Designing a nanobody against a DUF6922 protein

The surface this nanobody covers is a patch of helices and loops, where aromatic side chains lie among acidic and basic ones. It belongs to a DUF6922 domain-containing protein from the unclassified Parcubacteria group, and the sequence here may be just one domain of that protein.

The target: MNPPLFRPELFWDVDVSKMDYEKSAKFIIGRVFDFGDVEDIKSATQYYGIHQLKTTAMKHVFASPKHLNFWSTILDIPLSQLSCTRKPSPPLPALFSMS

The starting nanobody, 124 residues long: QVQLVESGGGSVQAGGSLRLSCAASGSTFSTYVVAWFRQAPGKGREGVAVIDGRTYYRDAVKGRFTISQDNAKNTLYLQMNSLKPEDTAMYYCAAARDDSLFAMKYLFSGKGYWGQGTQVTVSS

This is the structural model for those sequences.
């Protein structure tokens, strides 16, 4: 890609010389969801638009509950419509019921 | 704060196998993003494999190396098969707290916790 829109670290494990912003959109957006910093998020939003980010997020398996919560808020998608590699934290840390 | 100690390095002929271990103390790996990096003489440090919800591998090692984590033993592993001379490097275990969106950024910028390294030498 030329010029690069994103930090090289997003793609440390692949050959970026063969990436196409349109053909690899799902892969690139997914990397922004999991590894992107603030500038990468801005670049992805500007280039792909919020609608394509939403569509991609609905199919993405997020890296952690924090990633899932963040993107649910940013994209205005209910948590129930997103997936994560780990379950979200339970909402009741104070329920040390008994034992 | 976690302390990391690598082991399992050594010399091996091309085509051989080694298993690297990284023992963690002071904290549990289960709350960290964990990774293996390597650095060949005269070259920059590069990522090899990462566990961050799923596994990621540098293209040159896909299909040959396997990263795994045993939380009961608080240990990170790198199984290295079909070794090539270009795999010769000092191998480092690295970890960053999984409490922000930026653990990977920290690791690739050289932040977080790092072991002292274990040497892997592959002769032809």
């Amino acid at each position: 890609m030329n010029p690069p829109l994103f930090r090289p670290e997003l793609f440390w494990d692949v050959d970026v010389s063969k990436m196409d912003y349109e053909k690899s959109a799902k892969f690139i957006i997914g990397r922004v969801f999991d590894f992107g910093d603030v500038e990468d998020i801005k670049s992805a939003t500007q280039y792909y638009g919020i609608h394509q980010l939403k569509t991609t997020a609905m199919k993405h398996v997020f890296a952690s509950p924090k990633h899932l919560n963040f993107w649910s808020t940013i994209l205005d998608i209910p948590l129930s419509q997103l997936s994560c590699t780990r379950k979200p934290s339970p909402p009741l840390p104070a329920l040390f019921s008994m034992s | 704060q976690v302390q990391l100690v690598e082991s399992g390095g050594g010399s091996v002929q091309a085509g051989g196998s080694l298993r690297l271990s990284c023992a963690a103390s002071g904290s549990t790996f289960s709350t960290y993003v964990v990774a293996w990096f390597r650095q060949a003489p005269g070259k920059g440090r590069e990522g090899v494999a990462v566990i961050d919800g799923r596994t990621y591998y540098r293209d040159a090692v896909k299909g040959r190396f396997t990263i795994s984590q045993d939380n009961a033993k608080n240990t990170l592993y790198l199984q290295m098969n079909s070794l090539k001379p270009e795999d010769t490097a000092m191998y480092y275990c690295a970890a960053a707290r999984d409490d922000s969106l930026f653990a990977m950024k920290y690791l690739f910028s050289g932040k977080g916790y790092w072991g002292q390294g274990t040497q892997v030498t592959v002769s032809s």

Every structure, and every call on whether binding rises, falls or holds, is computed rather than measured. Numbering runs sequentially along each chain and follows no antibody scheme. All replacements are in the nanobody, and each mutant is built on and compared with the working design, the best one so far.

Does V50->Y/Y106->Q help, hurt or leave binding alone? It is predicted to help. In CDR2, V50 packs against target W12, and the longer tyrosine also reaches target F35, plausibly covering more aromatic surface. Position 106 in CDR3 has no steady contact either way. Elsewhere, nanobody R54 gains contact with target T85, while nanobody D59 loses its backbone hydrogen bond to target D13. Both replacements enter the working design.

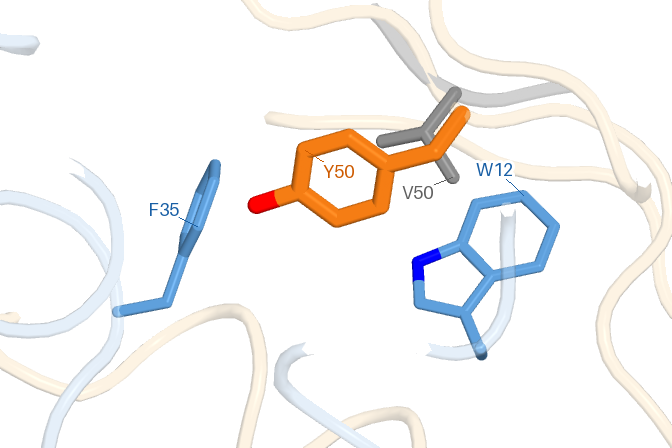
V50->Y beside target W12 and F35, with the old side chain gray, the new one orange and target residues blue. Throughout, dashed lines are the polar contacts of just the one model drawn; the text counts only contacts that most of the models share.

True or false: R58->I/D99->E would boost affinity? False; predicted affinity goes down. Isoleucine at CDR2 position 58 rests on target W12 as arginine does, and CDR3 position 99 only grazes target K66 with either acid. Nanobody K105 loses its packing on target D37. Arginine's flat, charged tip may suit a tryptophan ring better than a branched hydrocarbon does.

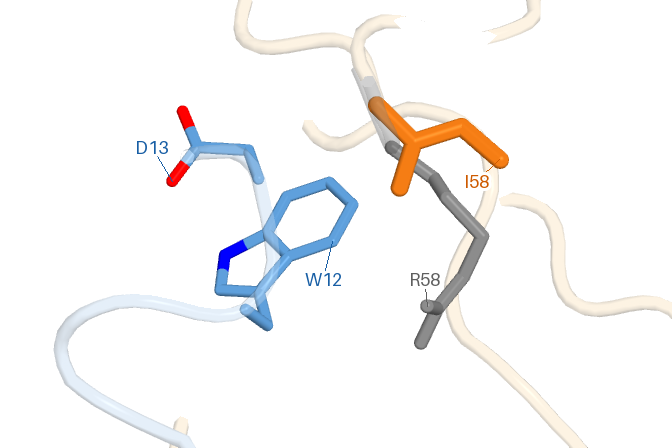
R58->I with target W12 and D13.

What's the verdict on S100->L/F108->Y? Strongly unfavorable, with much weaker predicted binding. In CDR3, S100 brushes target K66 and H67, while F108 packs against target E9 and W12. The mutant cannot be placed reliably on the target, so whether the leucine's bulk or the tyrosine's hydroxyl is responsible stays open.

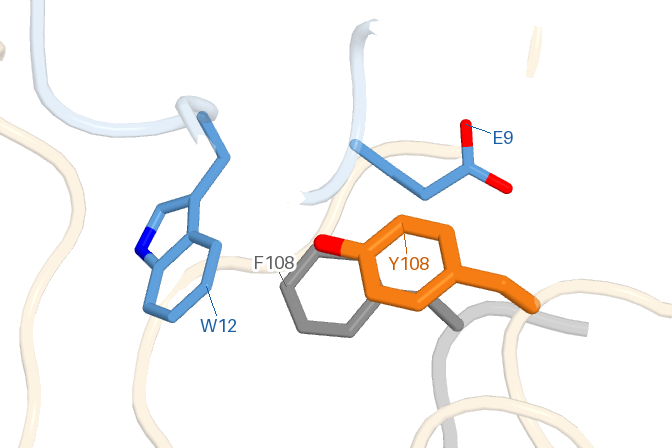
F108->Y with target E9 and W12.

Is D99->I/F108->W predicted to be the better binder? No, it is predicted to be far worse. I99 skims target K66 as the aspartate does, W108 keeps target E9 and W12, and nanobody R54 even adds target A63. These contacts don't explain the drop, though the larger ring may fit less well.

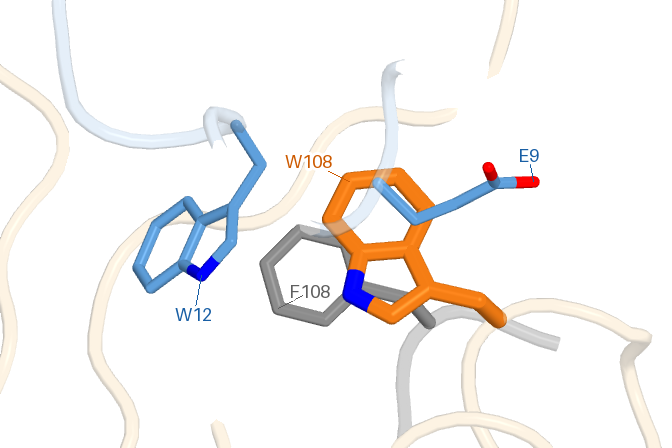
F108->W with target E9 and W12.

Would T28->N/Y56->A impair recognition of the target? Yes, severely, according to the prediction. T28 in CDR1 has no lasting contact, whereas Y56 in CDR2 lies against target W12 and F35. No dependable binding arrangement emerges for the mutant. Alanine removes the whole ring, making position 56 the likelier cause.

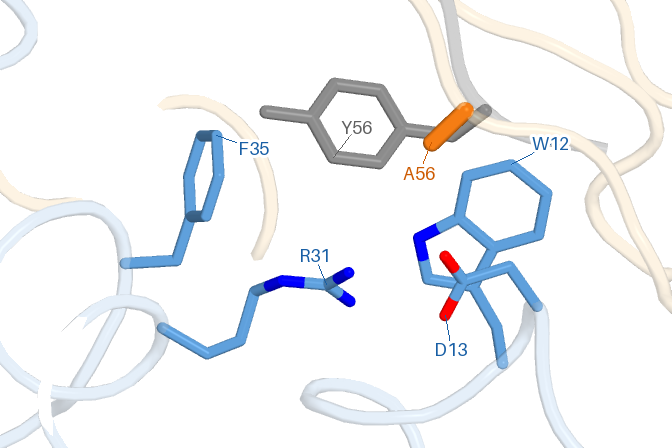
Y56->A with target W12, D13, R31 and F35.

Would passing over Y56->R/D59->A mean missing a better binder? No, predicted binding declines. R56 still packs on target W12 and F35, but brings a positive charge close to target R31, and the nanobody shifts. Position 59 only brushes target D13 before and after. Repulsion between the arginines is a reasonable suspect.

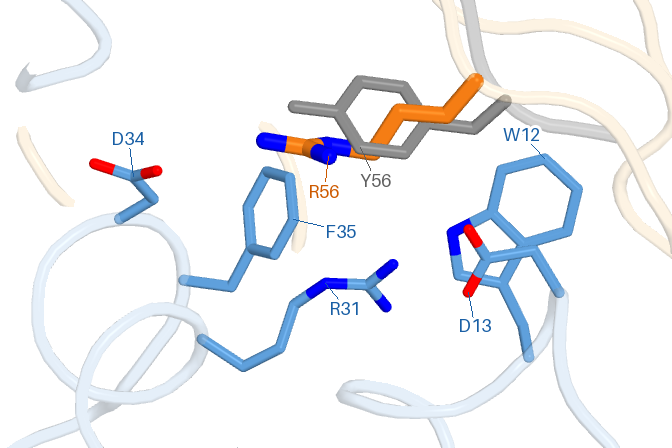
Y56->R with target W12, R31 and F35.

Does D52->N/R54->E help, hurt or make no difference? It is predicted to hurt badly. In CDR2, R54 forms a salt bridge with target D34 and a hydrogen bond to the backbone of target V61. Glutamate loses both, keeping only target T85. Position 52 trades a faint touch on target A63 for one on target R86, and the nanobody moves. An acid is probably a poor partner for the target's D34.

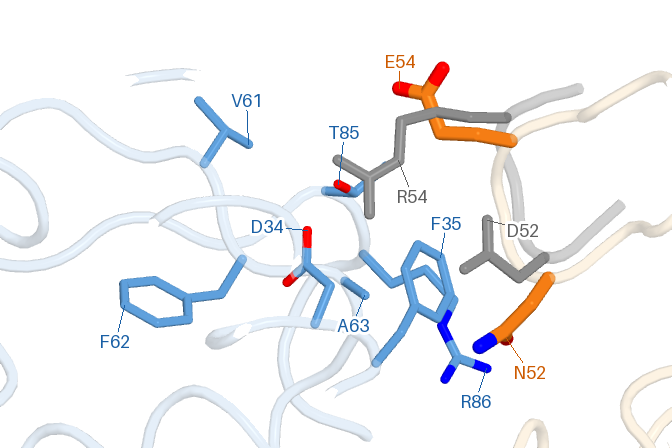
R54->E/D52->N with target D34, V61, A63, T85 and R86.

True or false: Y50->F/F108->L would raise affinity? False; computed affinity falls sharply. F50 holds target W12 but lets go of target F35, while L108 still meets target E9 and W12. The nanobody shifts, and its K105 loses contact with target R7. Leucine retains the hydrophobic character but may miss the flat shape that suits W12.

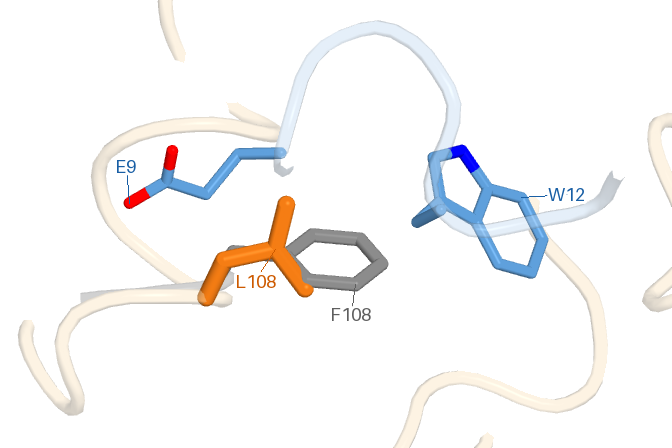
F108->L with target E9 and W12.

What's the verdict on Y57->M/D98->S? Favorable, with stronger predicted binding. CDR2 position 57 only grazes target W12 and D13 with either side chain. In CDR3, position 98 goes from no steady contact to a light touch on target R86. Such marginal contacts don't account for the gain, which might come from how the loops settle. The working design takes both replacements.

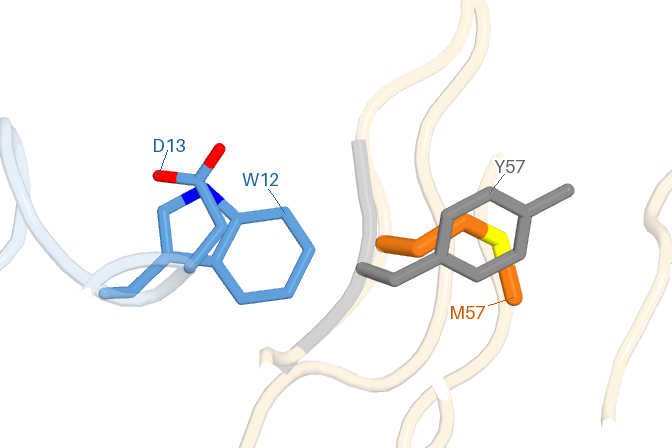
Y57->M with target W12 and D13.

Is D52->R/R58->K expected to bind better? No, it is expected to bind far worse. D52 just brushes target F35, A63 and T85, while arginine packs on target H67 instead. K58 stays against target W12. The contacts offer no clear cause, although lysine, like the earlier isoleucine, lacks arginine's flat tip.

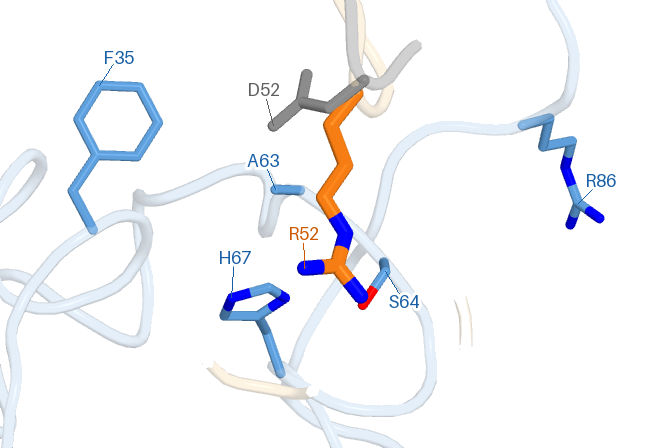
D52->R with target F35, A63 and H67.

Would M104->K/F108->V impair recognition? Yes, the predicted loss is large. In CDR3, M104 packs against target W12 and F35, and F108 against target E9 and W12. The mutant finds no convincing position on the target. Putting a charge against aromatic rings and shrinking the neighboring phenylalanine could each be costly.

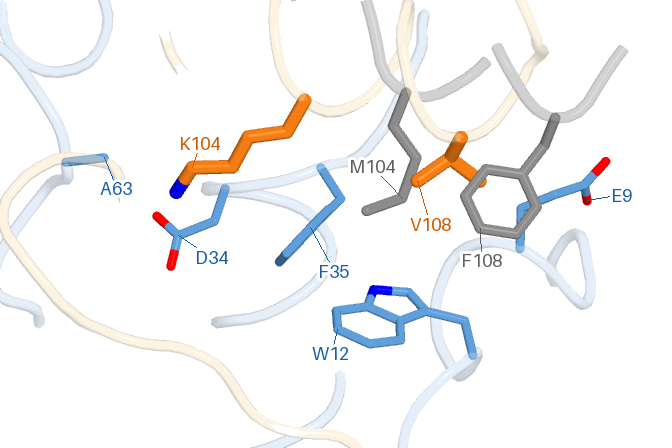
M104->K/F108->V with target E9, W12 and F35.

Would skipping R54->I/D59->S cost us a better binder? No, modelled binding weakens. Isoleucine gives up the salt bridge to target D34 and the hydrogen bond to target V61, and only skims target T85. The backbone hydrogen bond from position 59 to target D13, present again in the working design, fades to a touch. The nanobody shifts and its D52 forms a salt bridge with target R86, apparently too little compensation.

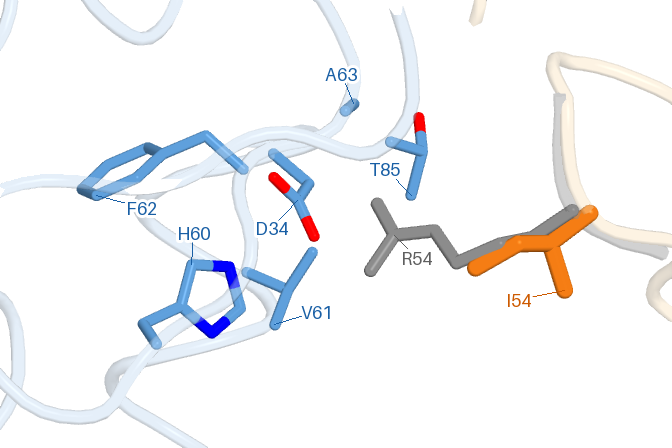
R54->I with target D34, V61 and T85.

Is Y50->L/D52->E helpful, harmful or neutral? Harmful, by prediction. Leucine keeps target W12 but loses target F35. Glutamate remains at the fringe, brushing target F35 and A63, with target H67 in place of T85. A possible reading is that F35 loses cover and nothing supplies it afresh.

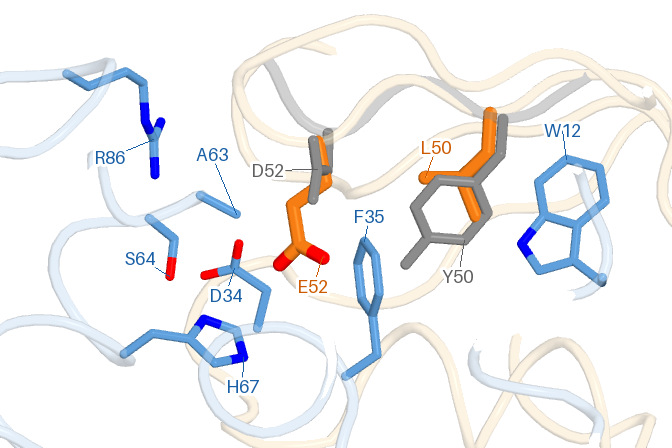
D52->E/Y50->L with target W12, F35, A63 and H67.

True or false: M57->I/K105->D would improve affinity? False; predicted affinity drops steeply. Position 57 still only grazes target W12 and D13. K105 in CDR3 packs against target R7 and D37, forming a salt bridge with the latter. Aspartate pairs with R7 instead, but puts a negative charge beside D37. The new bridge probably cannot repay both the lost one and the repulsion.

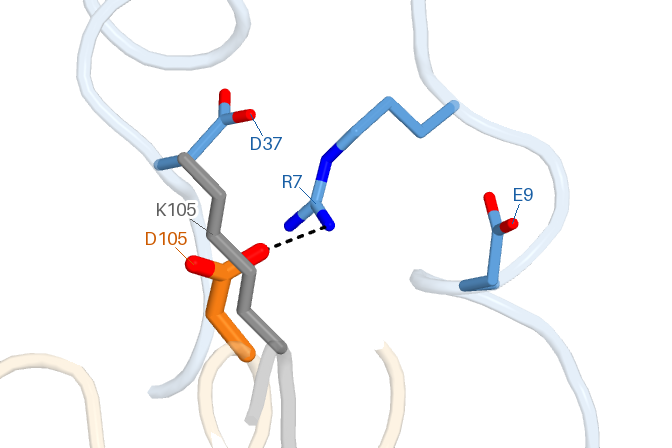
K105->D with target R7, E9 and D37.

What's the verdict on D59->L/F108->K? Very unfavorable: predicted binding is much weaker. D59 makes the backbone hydrogen bond to target D13, and F108 packs on target E9 and W12, but the mutant's placement is too uncertain to show new contacts. Lysine might seem a natural partner for E9, yet it sacrifices the ring that lies against W12.

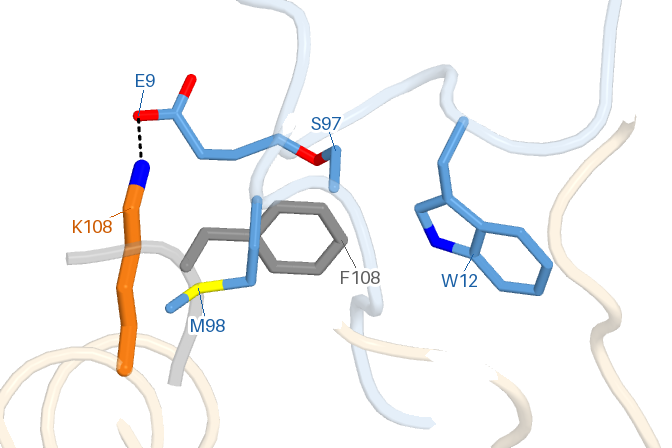
F108->K with target E9 and W12.

Is Y50->V/D52->F predicted to be the better binder? Yes, it is. Position 50 returns to valine, keeping target W12 and releasing target F35. Where D52 makes only glancing contact, phenylalanine packs against target D34, F35, A63 and H67. The ring seems to take over covering F35 while filling a largely unused site, though the smaller valine may also contribute. Both replacements join the working design.

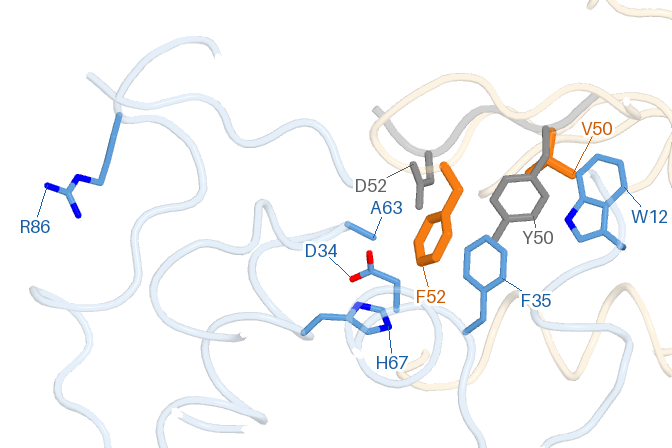
D52->F/Y50->V with target W12, D34, F35, A63 and H67.

Would S100->Y/F102->N impair recognition? Yes, recognition is predicted to suffer. In CDR3, F102 lies across target G36, D37 and V38, while the smaller, polar asparagine makes no steady contact. Y100 merely brushes target H67, where serine brushes target K66 as well. Nanobody R54 regains a salt bridge to target D34 that the working design lacks, but the lost packing seems to matter more.

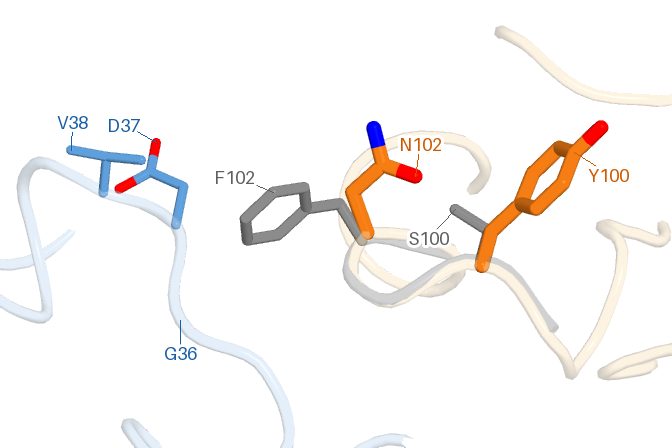
F102->N/S100->Y with target G36, D37 and V38.

Would leaving out Y56->W/F108->W mean missing a better binder? No, predicted binding declines heavily. W56 keeps target W12 and F35 but loses the tyrosine's contact with target R31, and W108 still meets target E9 and W12. The nanobody shifts, and its K105 comes away from target R7. The bigger rings may crowd the area around W12.

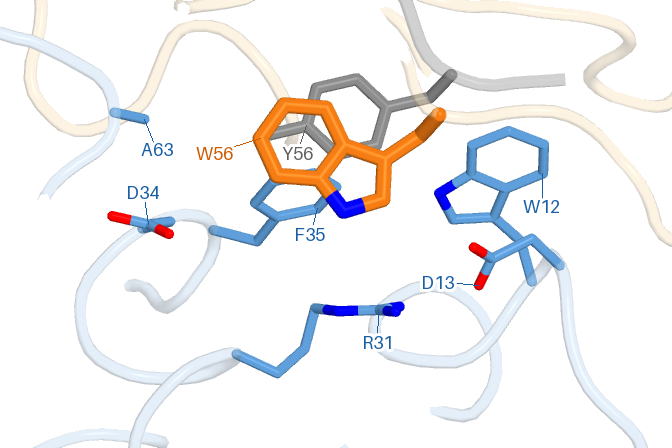
Y56->W with target W12, R31 and F35.

The best design overall carries D52->F/Y57->M/D98->S/Y106->Q, with position 50 back at its original valine. It is predicted to bind far better than the start, and its modelled interface is confident.

Its sequence: QVQLVESGGGSVQAGGSLRLSCAASGSTFSTYVVAWFRQAPGKGREGVAVIFGRTYMRDAVKGRFTISQDNAKNTLYLQMNSLKPEDTAMYYCAAARSDSLFAMKQLFSGKGYWGQGTQVTVSS

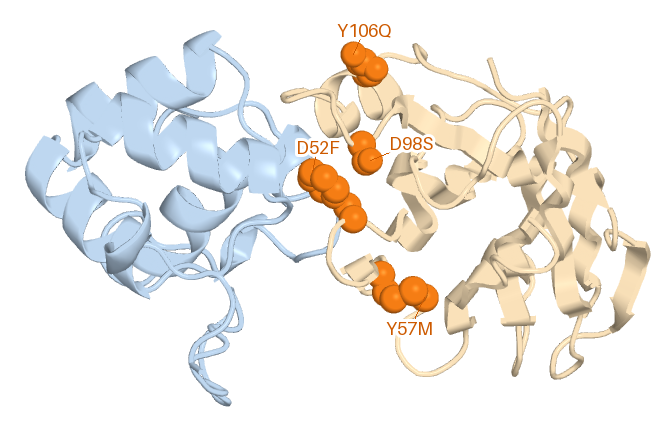
The final complex, with the target pale blue, the nanobody pale orange and side chains that differ from the start as orange spheres.

What does this target want? The predictions favor close, uncharged packing around its W12 and F35. Nanobody V50, Y56, R58 and F108 surround W12, while F52, Y56 and M104 cover F35. That suggests phenylalanine at 52 paired with valine at 50, tyrosine at 56, a flat-tipped arginine at 58 and a nonpolar chain at 104. Position 108 looks particularly demanding, since every mutant that replaces its phenylalanine is predicted to be far worse, although each carries a second replacement too.

Around that core, the predictions favor an aromatic ring at nanobody position 102 over target G36 to V38, and a positive K105 facing target D37. Nanobody L101, never varied here, packs on target K66, H67 and F70. Backbone hydrogen bonds link nanobody D59, D99 and L101 to target D13, K66 and H67, respectively. Nanobody R54 appears useful while position 52 is aspartate, but its salt bridge is absent from the final interface.

The predictions argue against placing like charges beside target R31 or D37, and against shrinking or enlarging the rings at nanobody positions 56 and 108. They favor keeping those fits intact and adding packing where the nanobody only skims the surface, as in the site between target F35, A63 and H67.